User: The target is an ArsR family transcriptional regulator from an unclassified Aquabacterium, and the binder is a nanobody.

Target: MNVSASVAKIVGVLSCYLRQNPLASDTLVGIAQWWLKSDEVSLVDLAHALKQMEQAGVIEASNAADGQVRYRRTGLNAKVDEALDRFIADS

Starting nanobody: EVQLQESGGGLVQAGGSLRLSCAASGSISSVDTVGWYRQAPGKQREVVAVIYGDGDTDYVDSVKGRFTISRDNAKNTVYLQMNSLKPEDTAVYYCNVASYRYGPHQEWGKGTLVTVSS

A model of the two together, with the target as the first chain:
Amino acid sequence: MNVSASVAKIVGVLSCYLRQNPLASDTLVGIAQWWLKSDEVSLVDLAHALKQMEQAGVIEASNAADGQVRYRRTGLNAKVDEALDRFIADS
Amino acid sequence: EVQLQESGGGLVQAGGSLRLSCAASGSISSVDTVGWYRQAPGKQREVVAVIYGDGDTDYVDSVKGRFTISRDNAKNTVYLQMNSLKPEDTAVYYCNVASYRYGPHQEWGKGTLVTVSS
């Protein structure tokens, strides 16, 4: 699967963030603001990056009681750690 | 801002159980993620368990099946039930809240000491 350079960079940044912050959980807008801390990120590109990471099984979406979708890593185990490390290396 | 106080630590023999509490001085939103961490002498702080806003939980491999995290939103309290304790579980245990509104919370309390004797 081909990904744009921008989406690949976002995947790498998100993967690094989740390695350093294993409990992180936030909405699309919150991820842009707090995980990426970049005013250059398109929400469309972020959504594509999150979808790629969901398809790879490292991020999952959940519906919170407030009706908003939040994203988090799928597990605290070594399998997810290794997958995130691969994304970091390939970015 | 939420302030968290850990309690319930103590000295226990290997194979024993303890229940830790994490009480919030402010309101924890039902959507906030809360986690337990621990730090053994001379080691870096590591994550132990998480409870997410949707009520789902997860654990690091070394404690899975032995520890259970739970939440009582009415009491603004998160618990960590620790069963089948091992000397390797000896550490200061901390809780912390991931706040969406303020970004990752980085201030840590004093924690609660758990000592597991062989």

Where do they meet?

Advisor: The site includes the target's loop from Pro22 to Asp26, strand residues Glu60, Arg70 and Arg72, the loop from Thr74 to Asn77, and helical Tyr17 and Trp34. Numbering is sequential along each chain and follows no antibody scheme. All structures and outcomes here are computed predictions, untested by experiment. Each variant is built on and compared with the template, the best design so far.

User: What do Y52R and A98V do together?

Advisor: They are expected to leave affinity about the same, so neither is kept. In CDR2, Arg52 lies against the target's Arg72 as the tyrosine does, despite the like charges. In CDR3, Val98 makes fuller contact with target Leu23 than alanine. The mutations may each be neutral, or may cancel.

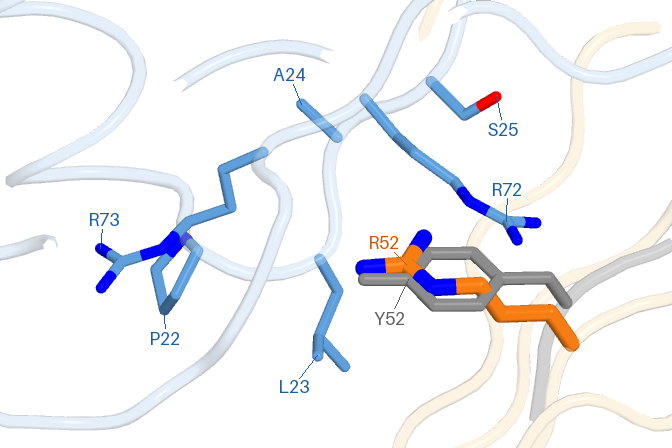
Y52R near target Leu23 and Arg72, with the old side chain gray, the new one orange and target residues blue. In every panel, a dashed line is a polar contact in that particular model; some don't hold up in repeat predictions, and the text doesn't count them.

User: What about G35L with D58M?

Advisor: This variant is expected to be a far weaker binder. In the template, Gly35 in CDR1 grazes target Leu23, while Asp58 in CDR2 hydrogen bonds to the backbone of target Leu76. The variant cannot be placed reliably. Leucine may crowd the space around glycine, and methionine cannot replace that bond, but either could be responsible.

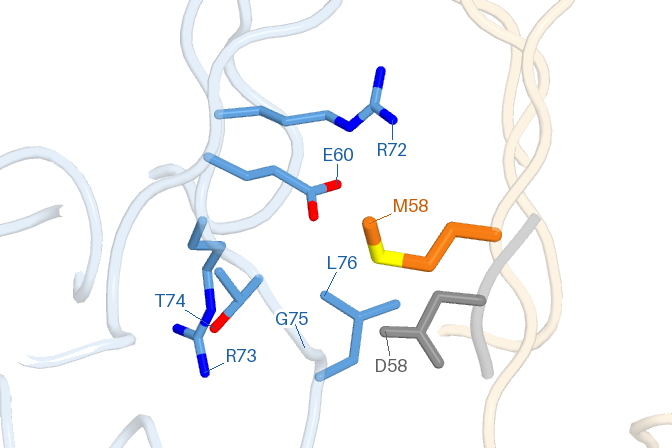
D58M near target Glu60, Arg72 and Leu76.

User: And Y52D alone?

Advisor: It is expected to reduce affinity greatly. The binder's Tyr52 rests against target Arg72, and with aspartate no dependable binding arrangement emerges. An opposite charge looks attractive beside arginine, but apparently cannot replace the ring's broad surface.

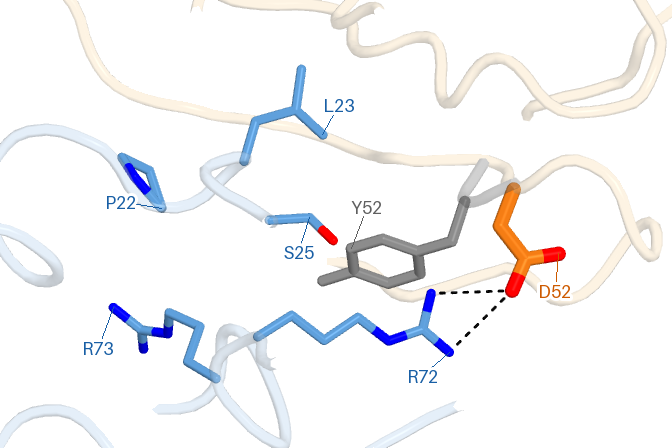
Y52D near target Leu23, Ser25 and Arg72.

User: How does Y100H fare?

Advisor: Y100H is expected to enhance affinity, and it enters the template. In CDR3, Tyr100 leans on target Asp26 and Arg70, with a backbone hydrogen bond to Trp34. Histidine instead hydrogen bonds to Asp26 and sits against Trp34, while binder Ala98 settles onto target Leu23. The smaller polar ring probably fits better between the acid and the indole.

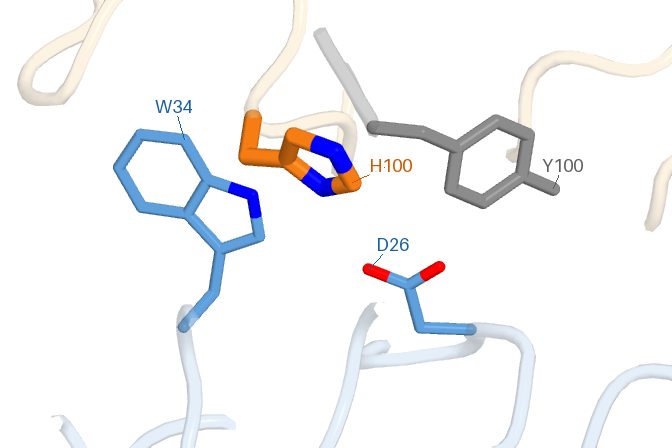
Y100H with target Asp26 and Trp34, the old binder overlaid on the new pose.

User: What happens with Y52D plus Y59R?

Advisor: The pair is expected to reduce affinity sharply, and gives no credible complex. The template's Tyr59, in CDR2, only brushes target Leu76. Removing Tyr52 from target Arg72 could explain the result, given Y52D alone, so this says little about Arg59.

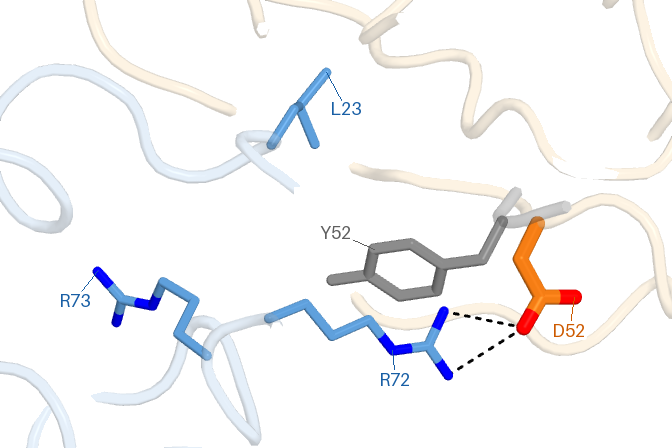
Y52D beside target Leu23, Arg72 and Arg73.

User: And Y52L with Y59G?

Advisor: This too is expected to be a much weaker binder, with no trustworthy placement. Leucine lacks the flat face that Tyr52 offers target Arg72, and glycine may loosen the binder's strand near target Leu76. The pair does not separate these effects.

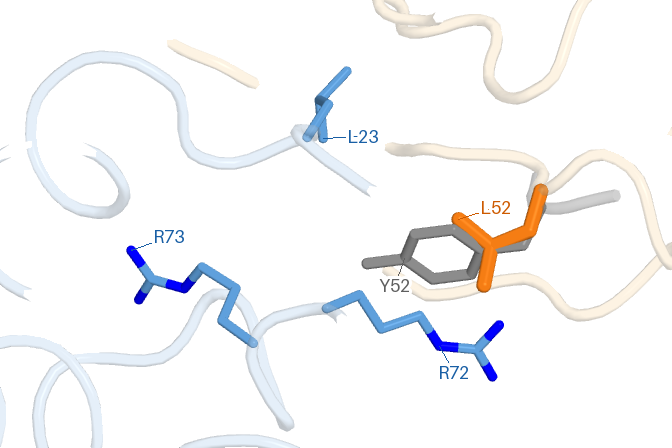
Y52L overlaid on the earlier pose, with target Leu23, Arg72 and Arg73.

User: What does D58R do?

Advisor: The variant is expected to be a stronger binder and becomes the template. Arg58 trades aspartate's hydrogen bond to the target's Leu76 backbone for one to the Thr74 backbone, still touches Leu76, and forms a salt bridge with target Glu60. Binder Tyr52 also gains contact with target Ser25, though Val50 leaves Leu76. Replacing an acid near Glu60 and forming new bonds plausibly outweighs the like charge of nearby target Arg72.

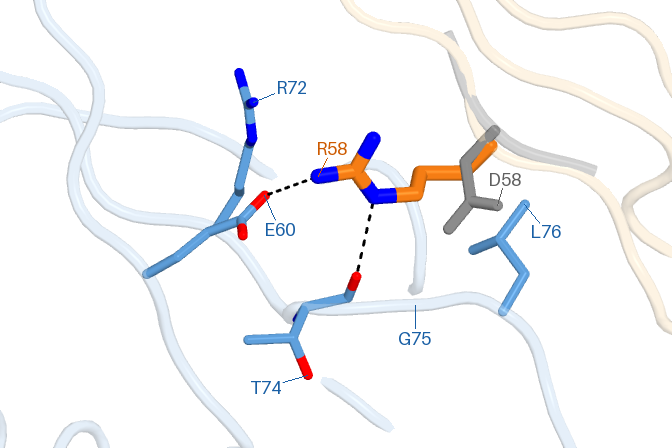
D58R among target Glu60, Arg72, Thr74 and Leu76.

User: What about Y59I?

Advisor: It is expected to reduce affinity. The tyrosine's light touch on target Leu76 disappears, binder Asp61 loses target Asn77, and binder Asp56 comes close to the like charge of target Glu60. Tyr59 may matter mainly by positioning its neighbours.

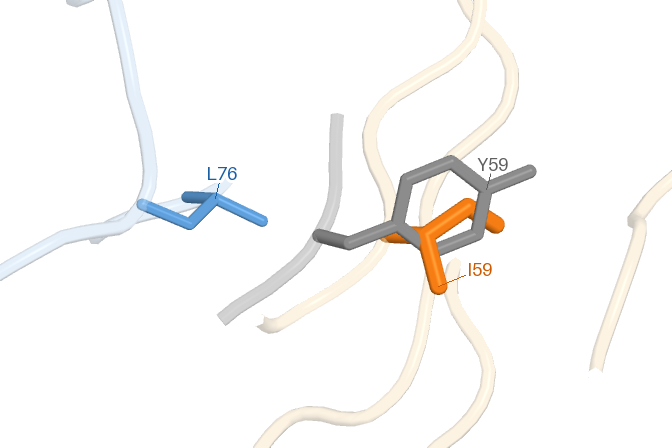
Y59I beside target Leu76.

User: And Y52S?

Advisor: Serine here is expected to reduce affinity greatly. Tyr52 lies against target Ser25 and Arg72 in this template, and the variant's position on the target is uncertain. A hydroxyl without the ring seems too short to serve.

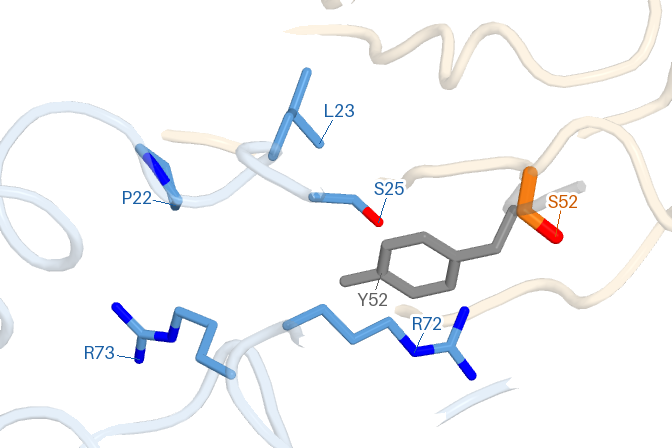
Y52S near target Leu23, Ser25 and Arg72.

User: How do A98G and S99T fare together?

Advisor: They are expected to enhance affinity, and both are carried forward. Ala98's contact with target Leu23 gives way to a hydrogen bond between the backbones of Gly98 and target Ser25. Thr99 skims Ser25, whereas Ser99 has no consistent contact. Binder Val50 also regains target Leu76, and Arg58 meets target Gly75. Glycine may let the CDR3 backbone approach more closely, though threonine could contribute too.

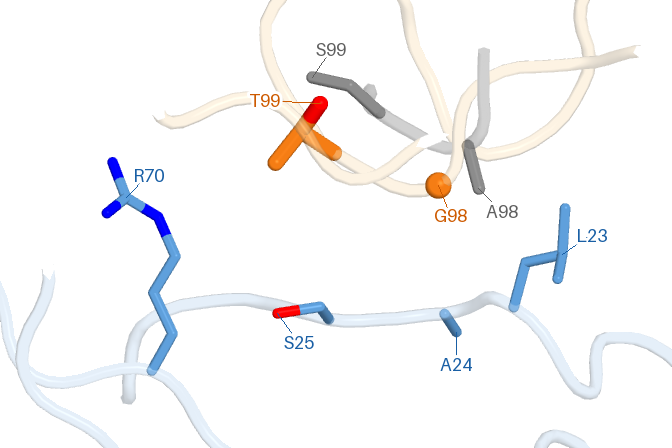
A98G and S99T with target Leu23, Ala24, Ser25 and Arg70.

User: What does Y102G do?

Advisor: It is expected to give a weaker binder. Tyr102 in CDR3 has no lasting target contact, and glycine only grazes target Leu23 to Ser25. New backbone hydrogen bonds form elsewhere, involving target Tyr17 and Ala78, but Gly98 loses its bond to Ser25 and binder Val31 leaves target Ala64 and Asp66. The tyrosine perhaps supports the loop's shape.

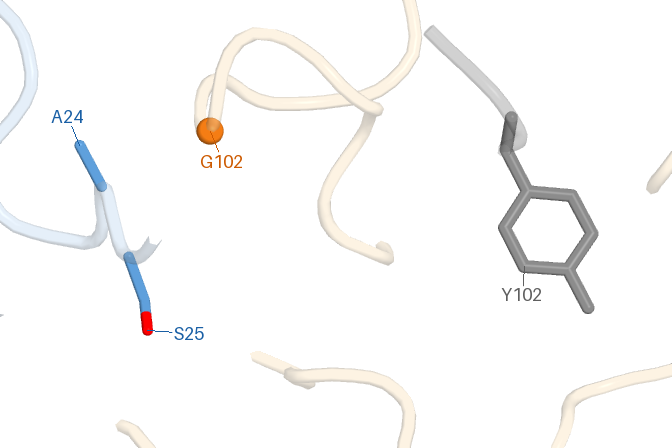
Y102G near target Ala24 and Ser25, the old binder overlaid on the new pose.

User: And Y52W with Y59L?

Advisor: Together they are expected to reduce affinity. Trp52 keeps tyrosine's contacts with target Ser25 and Arg72 and adds Leu23, while Leu59, like Tyr59, hardly reaches target Leu76. These contacts do not explain the loss, although Y59I makes position 59 a suspect.

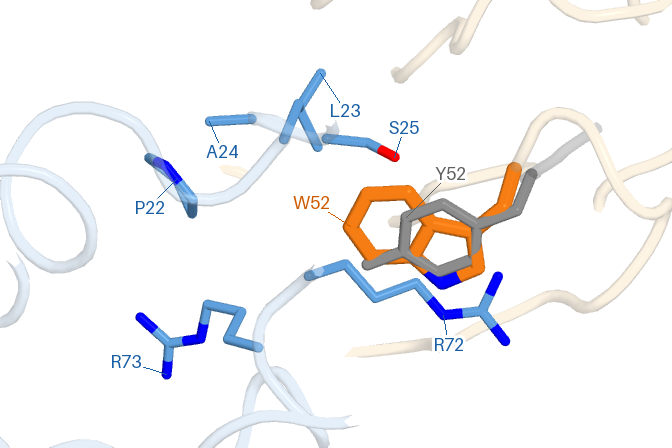
Y52W with target Leu23, Ser25 and Arg72.

User: What about G53L and G98A?

Advisor: This variant is expected to be a weaker binder. Position 53 in CDR2 makes no stable target contact either way. Ala98 returns to target Leu23 at the cost of the backbone bond to Ser25. Binder Val31 loses target Ala64 and Asp66, although Asp32 gains a salt bridge with target Arg70. This fits a preference for Gly98, but Leu53 may also strain its loop.

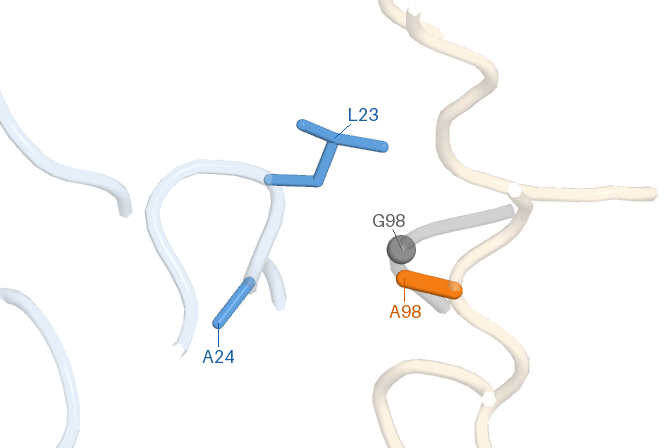
G98A beside target Leu23 and Ala24.

User: How does R58N compare?

Advisor: Affinity is expected to stay about level, and the template keeps arginine. Asn58 retains the bond to the target's Thr74 backbone and the contact with Leu76, but has neither the Glu60 salt bridge nor the like charge beside Arg72. The salt bridge thus seems dispensable, perhaps because that repulsion offsets it.

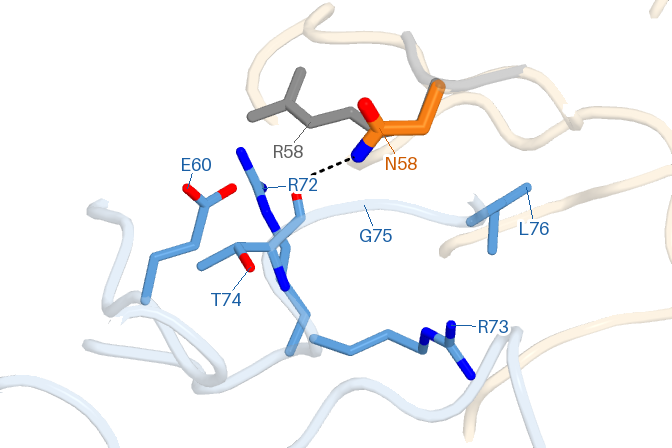
R58N among target Glu60, Arg72, Thr74 and Leu76.

User: And R58D with G98A?

Advisor: These two reversions are expected to reduce affinity. Asp58 bonds to the target's Leu76 backbone instead of Thr74 and cannot pair with Glu60, while Ala98 again swaps the bond to target Ser25 for contact with Leu23. Either change may contribute.

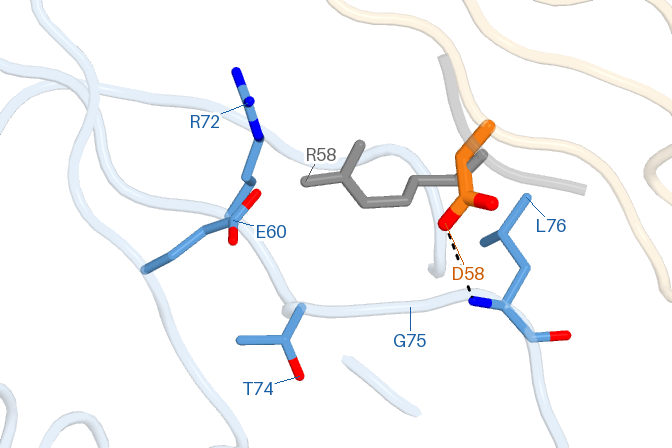
R58D with target Glu60, Arg72, Thr74 and Leu76.

User: What does Y52L do by itself?

Advisor: It is expected to make a far weaker binder, for which no reliable complex is predicted. Hydrophobicity alone seems insufficient against target Ser25 and Arg72. Since arginine is tolerated at position 52 alongside A98V, the need may be for a long side chain with a flat group that can stack on Arg72.

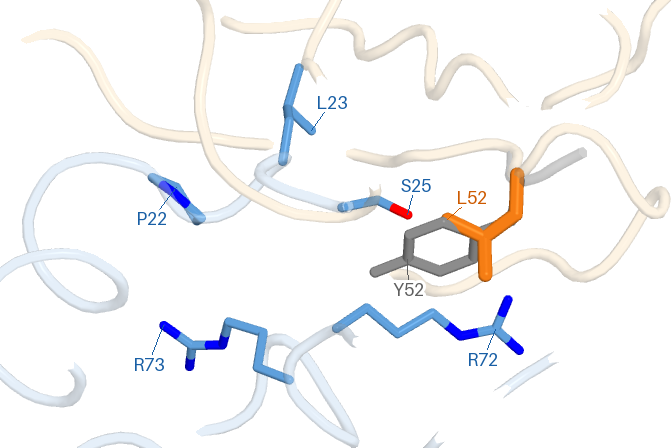
Y52L overlaid on the earlier pose, with target Leu23, Ser25 and Arg72.

User: What about T33S with D56E?

Advisor: The pair is expected to enhance affinity, and both join the template. In CDR1, Thr33 only skims target Leu23 and Ser25, whereas Ser33 hydrogen bonds to the Leu23 backbone. In CDR2, Asp56's salt bridge with target Arg72 fades to a marginal contact with Glu56. Dropping threonine's methyl may free the hydroxyl to bond, but neither mutation is seen alone.

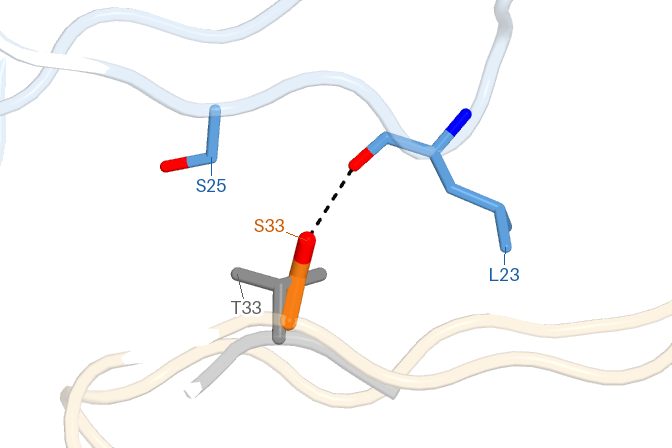
T33S beside target Leu23 and Ser25.

User: And G53Y with D54Y?

Advisor: They are expected to reduce affinity severely. Tyr53 reaches target Ala65, where glycine has no regular partner, and Tyr54 meets target Asn63 but gives up aspartate's salt bridge with Arg72. Binder Asp32 and Glu56 gain salt bridges, yet Ser33 loses its bond to target Leu23, and Tyr37 and Val50 lose target Pro22 and Leu76 respectively. The bulky rings may shift the binder off these contacts.

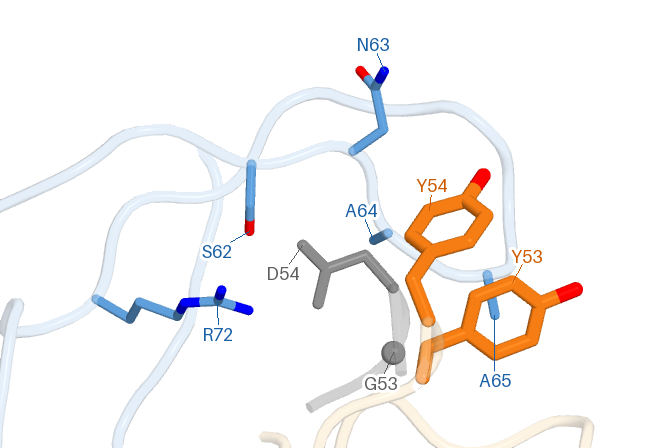
G53Y and D54Y near target Asn63, Ala65 and Arg72.

User: How does V50W fare?

Advisor: This variant is expected to be a much weaker binder. Val50 in CDR2 touches both Leu23 and Leu76 of the target, but tryptophan keeps only Leu23. In the binder's framework, Tyr37 and Val47 lose target Pro22, and Asp61 loses target Asn77. The indole is probably too large and wedges the surfaces apart.

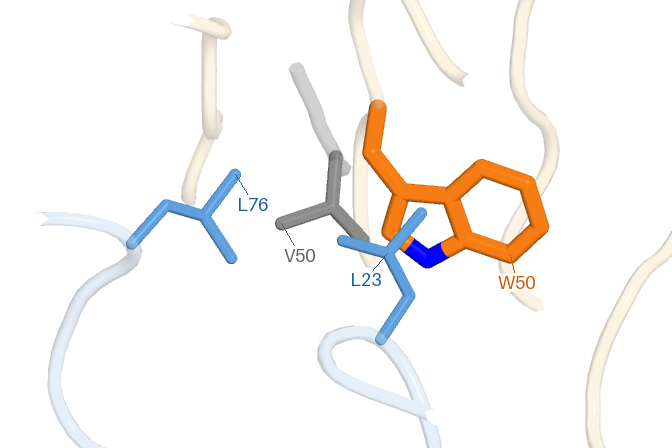
V50W with target Leu23 and Leu76.

User: Which design comes out best overall?

Advisor: The template carrying T33S, D56E, D58R, A98G, S99T and Y100H, which is expected to be a far stronger binder than the starting nanobody and has a confidently predicted interface.

Final nanobody: EVQLQESGGGLVQAGGSLRLSCAASGSISSVDSVGWYRQAPGKQREVVAVIYGDGETRYVDSVKGRFTISRDNAKNTVYLQMNSLKPEDTAVYYCNVGTHRYGPHQEWGKGTLVTVSS

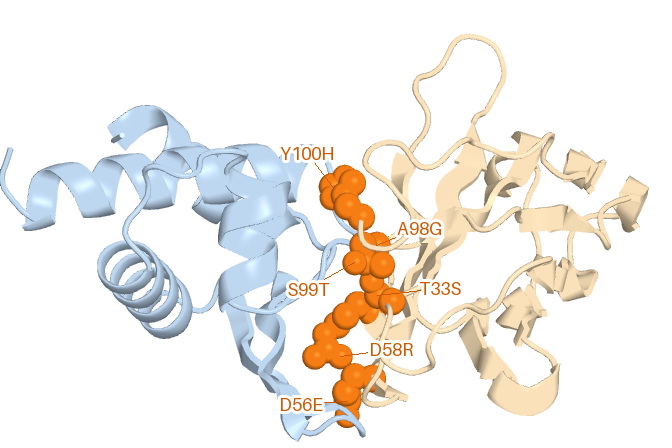
The final complex, with the target pale blue, the binder pale orange and the mutated side chains as orange spheres.

User: What does this target want from a binder?

Advisor: The predictions favor a hydrophobic patch of binder Tyr37, Val47 and a compact Val50 over target Pro22, Leu23 and Leu76, with Val31 against target Ala64, Asp66 and Arg70. At target Arg72, they favor the flat face of Tyr52 and a salt bridge from Asp54.

They also favor hydrogen bonds to the target's backbone: from Ser33 to Leu23, from Gly98 to Ser25, and from arginine or asparagine at binder position 58 to Thr74. Histidine is preferred to tyrosine at position 100, where it ends up bonded to target Tyr17 and resting on Trp34.

On the binder, the predictions argue against aspartate, serine or leucine at 52, aspartate at 58, tryptophan at 50, and paired bulky rings at 53 and 54. They favor keeping Tyr59 and Tyr102, even though these scarcely touch the target.